Tuning an antibody Fv against a COQ10 START domain protein

The target is the Coenzyme Q-binding protein COQ10 START domain-containing protein from a SAR86 cluster bacterium.

Target sequence: MPSNFNYEEFIAKDSKEVFELISNFEDYKNFLPGCTDSEILSRTKDYDIGRLNFNFFNKDYFIESRNSKMPTELNIKQLKGPFNSLDASWKVVEKDLGCLVIFSVEFNAPILLRPFMQQSLIDTFASKFISAFLKKVS

Starting Fv, numbered sequentially along each chain: VH: DVQLQESGPSLVKPSQTLSLTCSVTGDSITRQSWSWIRKFPGNRLEYMGYVSSSGKAHYNPSLKSRISITRDTSKNQYYLDLNSVTTEDTATYYCANGLFEYWGQGTLVTVSA VL: DIVLTQSPATLSVTPGNSVSLSCRASQSDVNIVHWYQQKSHESPRLLIKYDNILESGIPSRFRGRGRGTRFRLSINSVETEDFGMYFCQQDWNHQKTFGGGTKLEIK

The two are predicted to dock like this:
């Protein structure tokens, strides 16, 4: 059974500027909680493959993802990482005095961890990452 | 299309430094990661290390004391330096991108007195 | 150290028959591999990435699967152009390791 988290917020800033900050995958090591590295492993015409490294509680994790970037949307699909699957997206919708930032993620935890994956814990972790992005764009 | 070409000496004496260049065409080397791999006689492949899109290098621990991988973004080239070579370093050396999707032609380097 | 064990070391096959090449990881943290072909006097060629994603331009007779630490490359109806070396490769924690290879040769 997949887990998910959805978030949206209005930002009183230019949508193009906000999207450039959110979609700069290689900058994530400079502001995401626990992120120790972010890099592009390869680029193709249709997508990039990137890697994010994390350290939480003295344990190292990493995710390799297919990153598809369109003018106002970034889609991130796990190819290799700690989840059975993970699909995330950022969308930035232009509005009269700013933009609406929309984030969603859907994921499946490993079978051994599923009984312990509660929505409140998911919301707590996702909110930390969202807060870091919002601070970057504010 | 991205293309890679190795260049450098084909013969190196023991205890010297093996230095190779990979010339990349078709894209900027700052846009992804770039690797060195070698193939020994007997068809054994060994990953040596890579330089990331941000310019950080990562090395195979078995080589960490002897290896350096650097790049020059103005020339669109990246480099392998392998110090203190022995005859066991005789191999065909390849450059490739970060996921080994594109490979150079390879260059045979013989280490011999 | 992470070891990838490929078996068999050599596999003889008559063209038209199907084969399966094995790759096994020494530790459970390895759960995805990539597969490469190398023909005589050529550079290695990526066939399959992330267990089962076929690289562009690779014939659909090649197929990859992985479960746990066991990985397989299948070639349905081997063609004469398929003979050569096959390597699996893993990338766990910045440590990239190749298997020892399987030589596919004509029977």
């Amino acid at each position: 059974m997949p887990s998910n988290f959805n978030y949206e917020e209005f930002i009183a800033k230019d949508s193009k500027e906000v999207f450039e900050l959110i979609s700069n995958f290689e900058d994530y090591k400079n502001f995401l909680p626990g992120c120790t590295d972010s890099e592009i492993l390869s680029r193709t015409k249709d997508y990039d493959i990137g890697r994010l490294n994390f350290n939480f509680f003295n344990k190292d994790y990493f995710i390799e993802s297919r990153n598809s970037k369109m003018p106002t949307e970034l889609n991130i699909k796990q190819l290799k990482g700690p989840f059975n699957s993970l699909d995330a997206s950022w969308k930035v919708v232009e509005k009269d005095l700013g933009c609406l930032v929309i984030f969603s993620v859907e994921f499946n935890a490993p079978i051994l961890l599923r009984p312990f994956m509660q929505q409140s814990l998911i919301d707590t972790f996702a909110s930390k990452f969202i807060s870091a992005f919002l601070k970057k764009v504010s | 299309d991205v293309q890679l070409q190795e260049s450098g000496p084909s013969l190196v004496k023991p205890s010297q430094t093996l230095s190779l260049t990979c010339s990349v065409t078709g894209d900027s080397i700052t846009r992804q990661s770039w690797s060195w791999i070698r193939k020994f006689p007997g068809n054994r492949l060994e990953y040596m290390g890579y330089v990331s899109s941000s310019g950080k290098a990562h090395y195979n621990p078995s080589l960490k004391s002897r290896i350096s991988i650097t790049r020059d973004t103005s020339k669109n080239q990246y480099y392998l330096d392998l110090n203190s070579v022995t005859t066991e370093d005789t191999a065909t050396y390849y450059c490739a991108n970060g996921l080994f999707e594109y490979w150079g032609q390879g260059t045979l380097v013989t280490v011999s007195a | 150290d992470i070891v990838l064990t490929q078996s068999p070391a050599t596999l003889s096959v008559t063209p038209g028959n199907s084969v399966s090449l094995s790759c096994r990881a020494s530790q459970s943290d390895v759960n995805i591999v990539h597969w490469y072909q190398q023909k005589s006097h050529e550079s290695p060629r990526l066939l399959i990435k992330y267990d089962n994603i076929l690289e562009s331009g690779i014939p659909s007779r090649f197929r990859g699967r992985g479960r746990g630490t066991r990985f397989r490359l299948s070639i349905n109806s081997v063609e004469t152009e398929d003979f050569g070396m096959y390597f699996c490769q893993q990338d766990w924690n910045h440590q990239k390791t190749f298997g020892g290879g399987t030589k596919l040769e004509i029977k």

All structures and binding effects here are computed, not measured, and may be mistaken.

The first candidate is heavy-chain R31F/S33E/Y50P/L99I. R31 lies against target R43, S33 hydrogen-bonds to target E39 and I40, Y50 also bonds to E39, and L99 rests on target L41, S42 and I49. The predicted call is greatly reduced binding. No reliable complex emerges. An acid beside E39 and a proline within an antibody strand are both suspect, but their effects cannot be separated.

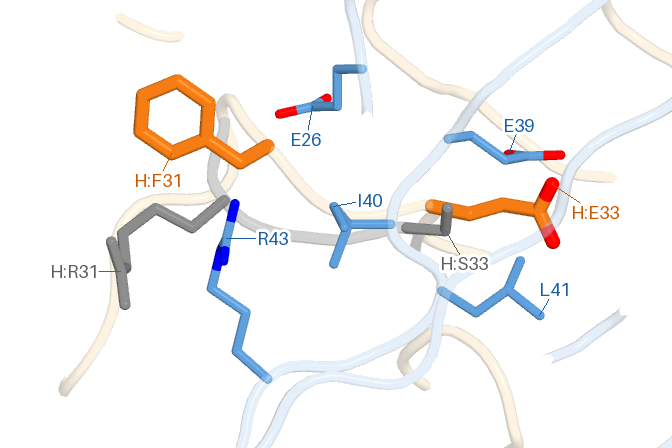
Heavy-chain R31F/S33E laid onto the earlier pose near target E39, I40 and R43, with old side chains gray, new ones orange and target residues blue. Here and below, any dashes link polar atoms that lie close in one sampled model; the discussion ignores those that don't recur across predictions.

Next comes heavy-chain R31W/Y50R/S53N/G98L. Besides the contacts of R31 and Y50, this affects S53, which hydrogen-bonds to target E26, and G98, which grazes target L41. This variant is predicted to bind far worse. Its placement is uncertain. Arginine could complement E39, but added bulk elsewhere may outweigh any benefit.

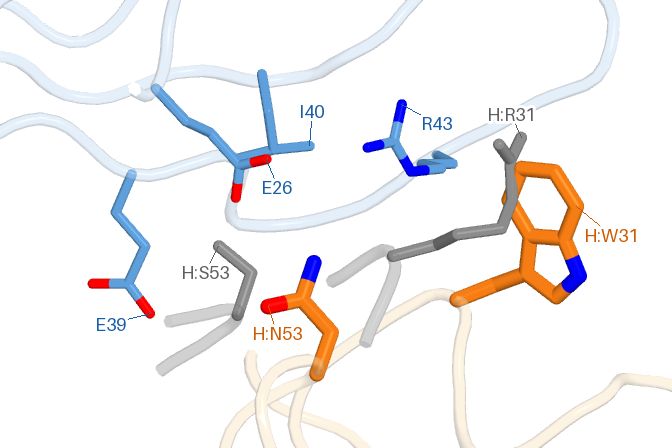
Heavy-chain S53N/R31W near target E26, E39, I40 and R43.

Light-chain Y50H alters a CDR-L2 tyrosine that lies against target I49, E64, L79 and K80 and hydrogen-bonds to E64. The modelled interface is much less stable. This substitution alone leaves no dependable pose, suggesting that the smaller, more polar histidine cannot both cover the patch and reach E64.

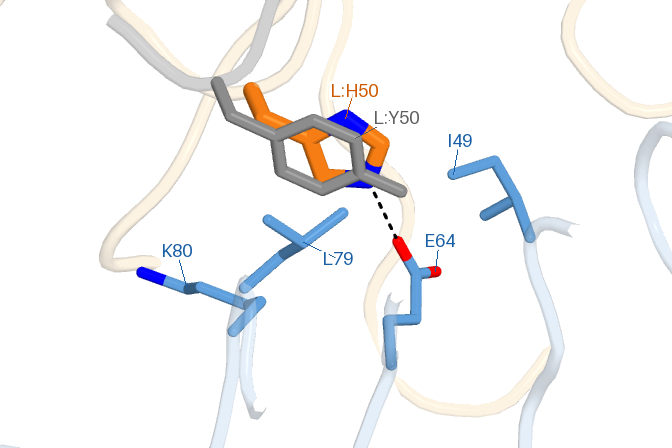
Light-chain Y50H beside target I49, E64, L79 and K80.

Heavy-chain R31V/Q32H/L99W is combined with light-chain I32K. R31, Q32 and L99 line target residues L41 to R43, while I32 leans on target K80. Predicted binding is sharply reduced. With no clear docking, crowding by tryptophan and repulsion between the lysines remain only possibilities.

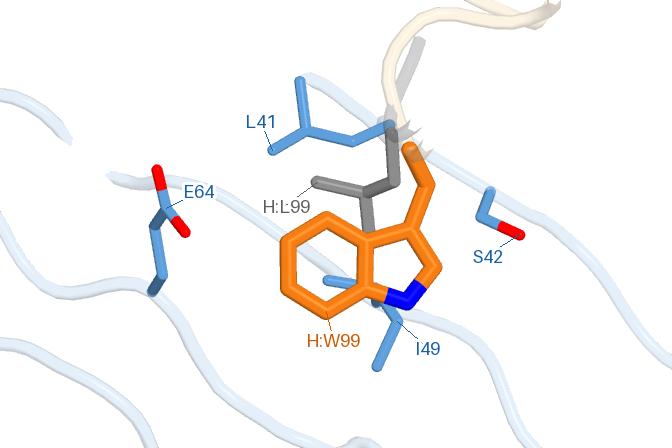
Heavy-chain L99W among target L41, S42, I49 and E64.

Heavy-chain S52F and light-chain K49R replace a serine touching target E39 and a framework lysine hydrogen-bonded to target Y47. The computed call is far worse. The Fv finds no convincing position. Phenylalanine may fit poorly against the acid, though either substitution could contribute.

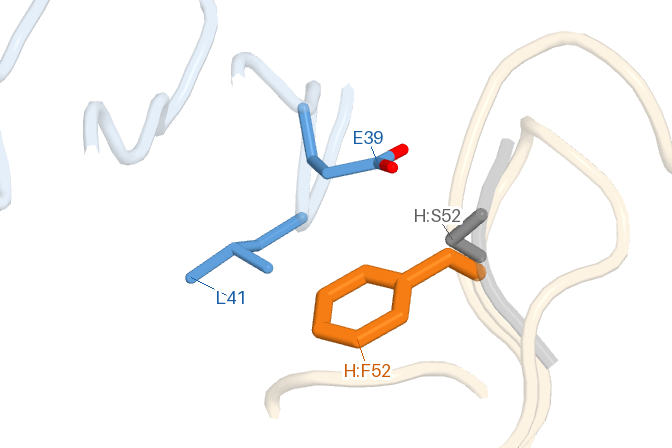
Heavy-chain S52F near target E39 and L41.

Heavy-chain Y50R/S53M changes the CDR-H2 residues that hydrogen-bond to target E39 and E26. The prediction is a large loss of binding. No trustworthy pose results. Methionine cannot reproduce the serine's hydrogen bond, but the arginine may also be responsible.

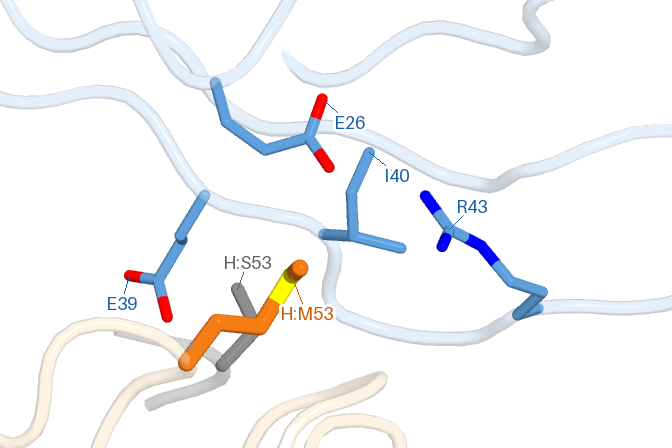
Heavy-chain S53M near target E26, E39, I40 and R43.

Heavy-chain L99F changes only the CDR-H3 leucine nestled against target L41, S42 and I49. The variant is expected to bind much worse. Its docking is unresolved. Both residues are hydrophobic, so shape probably matters, with a rigid ring failing to fit where leucine does.

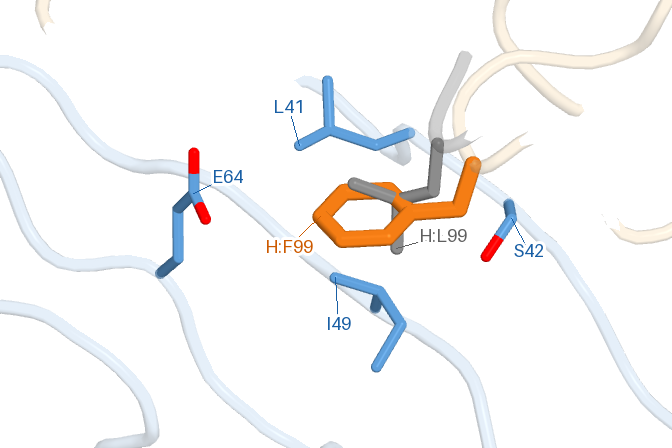
Heavy-chain L99F among target L41, S42, I49 and E64.

Heavy-chain Q32S/Y50F accompanies light-chain Y50G/N93Q. Q32 touches target S42, the heavy-chain and light-chain tyrosines bond to target E39 and E64 respectively, and N93 brushes target F62. The predicted interface is far less stable. No credible complex forms. Losing both hydroxyls and the light-chain ring is a plausible cause.

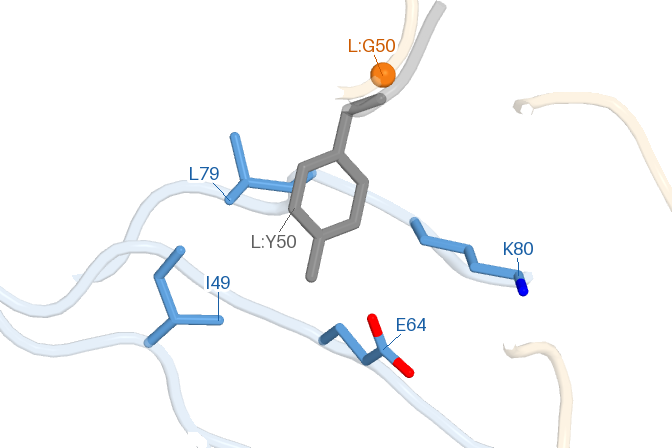
Light-chain Y50G laid onto the earlier pose beside target I49, E64, L79 and K80.

Heavy-chain S53D replaces the serine bonded to target E26, a helix residue. Predicted binding improves, and this candidate becomes the current lead. D53 lies against target E39 and I40 and hydrogen-bonds to the I40 backbone. Heavy-chain Q32 gains a bond to the target R43 backbone, and heavy-chain H58 bonds to E39 as S33 lets go. Better anchoring along the target strand apparently outweighs placing an acid near E26.

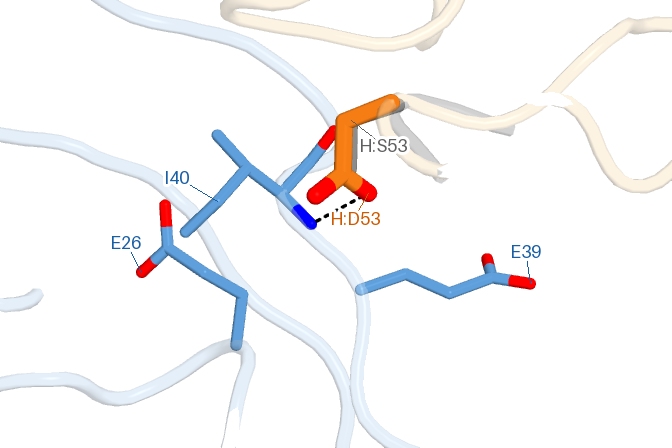
Heavy-chain S53D beside target E26, E39 and I40.

Heavy-chain S33A/Y50K changes a serine that bonds to the target I40 backbone and touches L41, and the tyrosine bonded to target E39. The computed call is better, so both substitutions enter the current lead. A33 keeps the backbone pairing with I40 and the L41 contact, while K50 forms a salt bridge with E39. That bridge may offset the losses, which include the bond from heavy-chain H58 to E39 and a salt bridge from light-chain D91 to target R51. Neither substitution is tested alone.

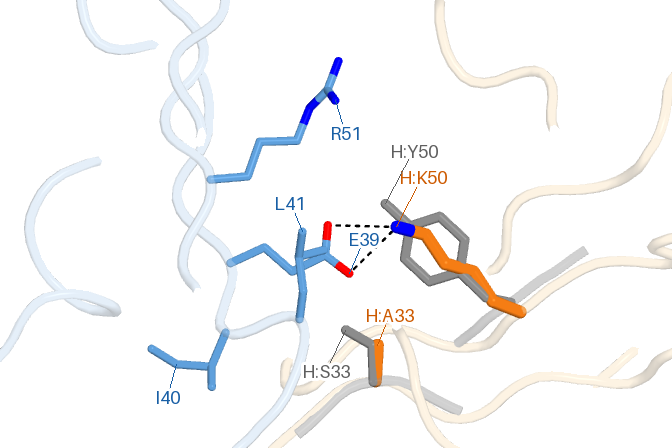
Heavy-chain S33A/Y50K near target E39, I40, L41 and R51.

Heavy-chain D53W/S54W replaces the aspartate bonded to the target I40 backbone and a serine that skims target K29. Binding is predicted to fall steeply. The pose becomes uncertain, perhaps because adjacent tryptophans crowd this polar corner while giving up the aspartate's bond.

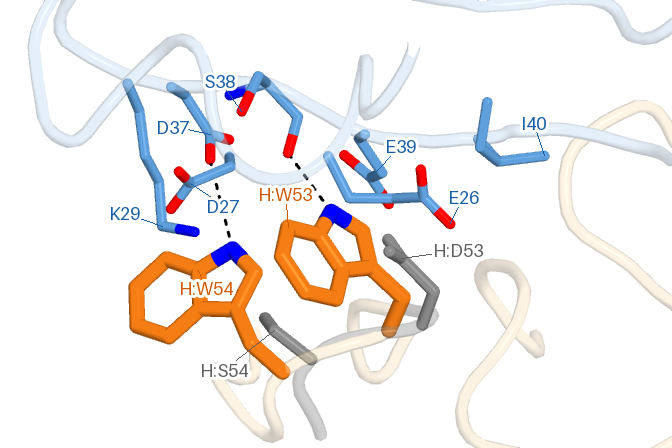
Heavy-chain D53W/S54W near target E26, K29, E39 and I40.

Heavy-chain R31Y/K50W/D53V/S54W alters residues facing target R43, E39, I40 and K29, respectively. This variant binds far worse in the prediction. It has no reliable placement. Exchanging a salt bridge and a hydrogen bond for hydrophobic bulk probably suits this charged surface poorly.

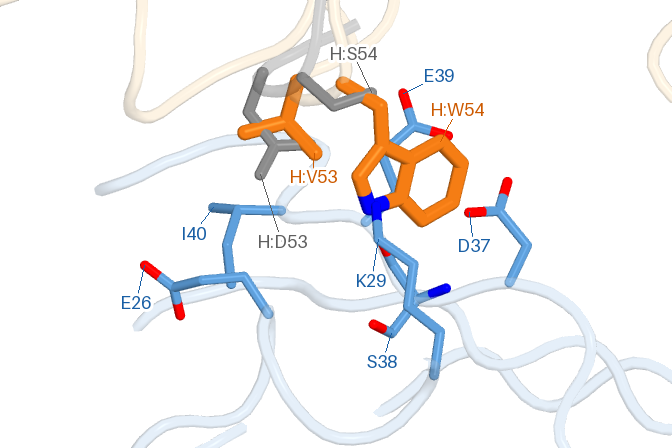
Heavy-chain D53V/S54W laid onto the earlier pose near target E26, K29, E39 and I40.

Heavy-chain A33Y joins light-chain Y50P. The alanine pairs with the target I40 backbone, and the tyrosine covers target I49, L79 and K80 and bonds to E64. The modelled interface is much less stable. The Fv shifts: Y33 bonds to target E39 and the L41 backbone, heavy-chain K50 loses its salt bridge, and P50 touches only L79. The new bonds apparently cannot repay what is lost.

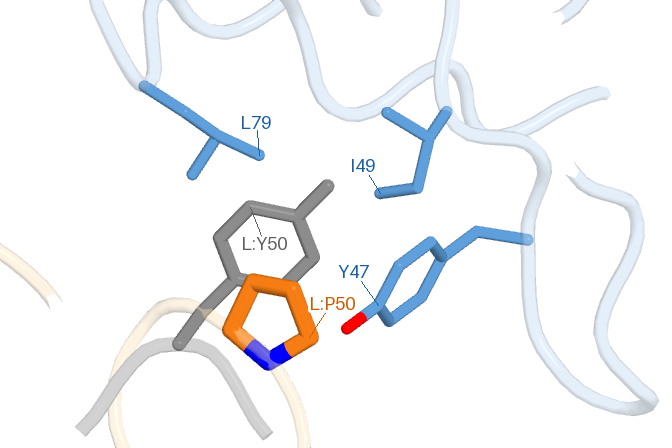
Light-chain Y50P near target Y47, I49 and L79, with the old binder laid onto the new pose.

Heavy-chain R31Y/L99A/Y102K comes with light-chain D91Y. R31 contacts target R43 and Y102 grazes it, L99 covers target L41 and I49, and D91 bonds through backbone to target K80. Predicted binding is greatly reduced. No clear pose remains. Shrinking the leucine may leave a gap, though the other substitutions obscure the cause.

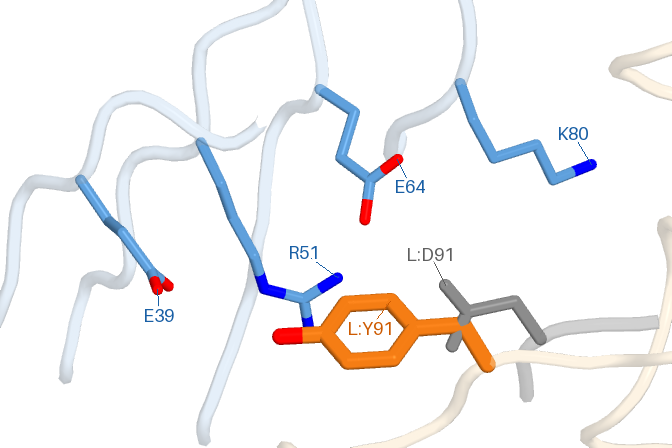
Light-chain D91Y near target E39, R51, E64 and K80.

Heavy-chain K50Y/H58Y is paired with light-chain I53L/H94R. K50 bridges to target E39, H58 has no persistent contact, I53 brushes target L79, and H94 now only skims target R51 and N53. The predicted call is better, and this becomes the current lead. Light-chain R94 forms salt bridges with target D37 and E39, despite nearby R51. Heavy-chain Y58 bonds to D37 and the restored Y50 to E39, while light-chain L53 stays marginal. Light-chain D91 regains its bridge to R51, and heavy-chain A33 adds a backbone bond to target L41. Engaging both acids likely helps, although no single substitution can take the credit.

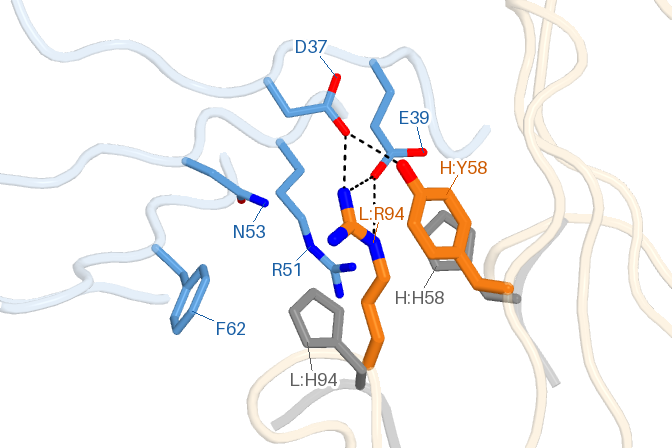
Light-chain H94R and heavy-chain H58Y near target D37, E39, R51 and N53.

Heavy-chain Q32T/A33I/E101Y is tried with light-chain L53Y. Q32 and A33 bond to the target backbone between I40 and R43, E101 bonds to target S42, and L53 grazes target R66 and L79. The prediction is much weaker binding. Docking is unresolved, possibly because branched side chains disturb the close backbone pairing or because the S42 bond is forfeited.

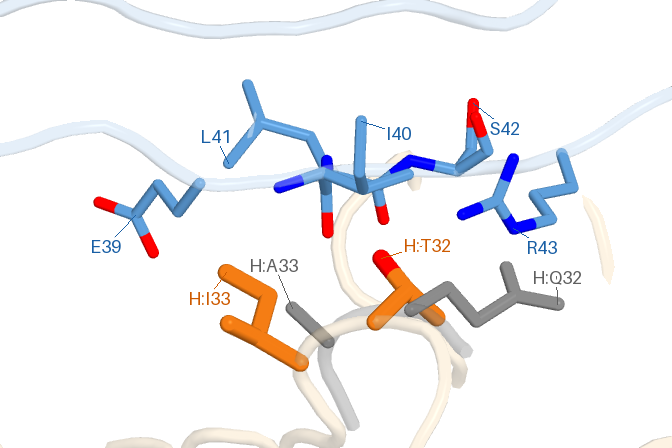
Heavy-chain Q32T/A33I laid onto the earlier pose along target E39 to R43.

Light-chain K49R, on its own, replaces the lysine bonded to target Y47. The variant is predicted to bind worse, and the current lead stands. R49 makes no lasting contact. Light-chain E55 picks up Y47, but light-chain Y50 loses packing against target I49 and E64, and heavy-chain D53 against I40. The charge is conserved, so arginine's larger head probably unsettles the fit.

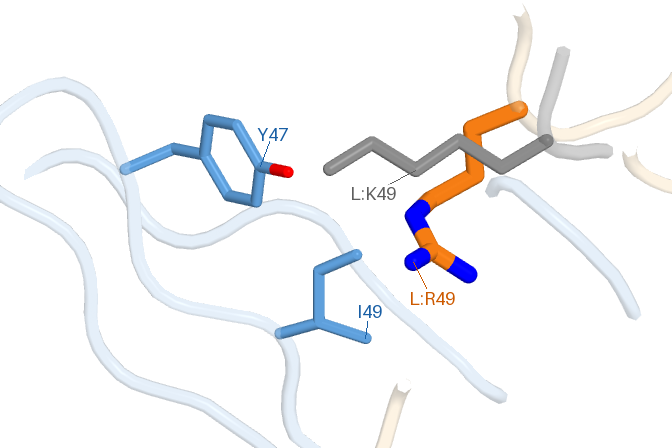
Light-chain K49R near target Y47 and I49.

The best design carries heavy-chain S33A/S53D/H58Y and light-chain I53L/H94R. It is predicted to bind far better than the starting Fv, with a confidently modelled interface.

Final sequence: VH: DVQLQESGPSLVKPSQTLSLTCSVTGDSITRQAWSWIRKFPGNRLEYMGYVSDSGKAYYNPSLKSRISITRDTSKNQYYLDLNSVTTEDTATYYCANGLFEYWGQGTLVTVSA VL: DIVLTQSPATLSVTPGNSVSLSCRASQSDVNIVHWYQQKSHESPRLLIKYDNLLESGIPSRFRGRGRGTRFRLSINSVETEDFGMYFCQQDWNRQKTFGGGTKLEIK

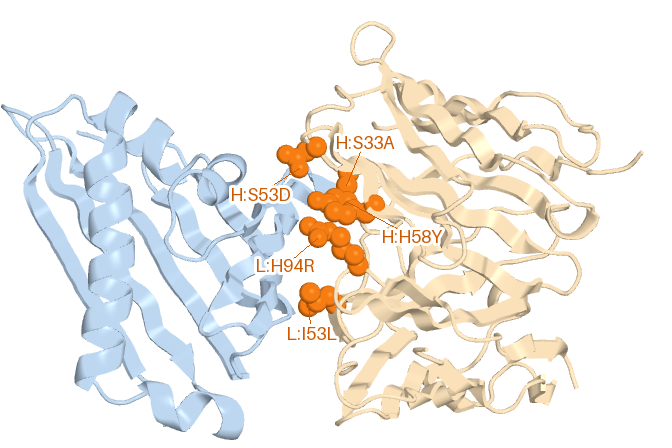
The final complex, with the target pale blue, the binder pale orange and side chains that differ from the start as orange spheres.

The predictions favor a binder that follows the target strand from D37 to R43. Heavy-chain position 33 appears best kept small for backbone pairing with I40 and L41, and aspartate at heavy-chain 53 adds a bond to I40. Target D37 and E39 suit hydrogen-bond donors and positive charge, supplied by heavy-chain Y50 and Y58 and light-chain R94, while target R51 pairs with light-chain D91.

Single substitutions support keeping leucine at heavy-chain 99 against target L41 and I49, tyrosine at light-chain 50 over target I49, E64, L79 and K80, and lysine at light-chain 49 beside target Y47. Even similar residues are disfavored at these positions. On the weaker evidence of combined substitutions, the predictions also discourage hydrophobic bulk at heavy-chain 31, 33 and 52 to 54.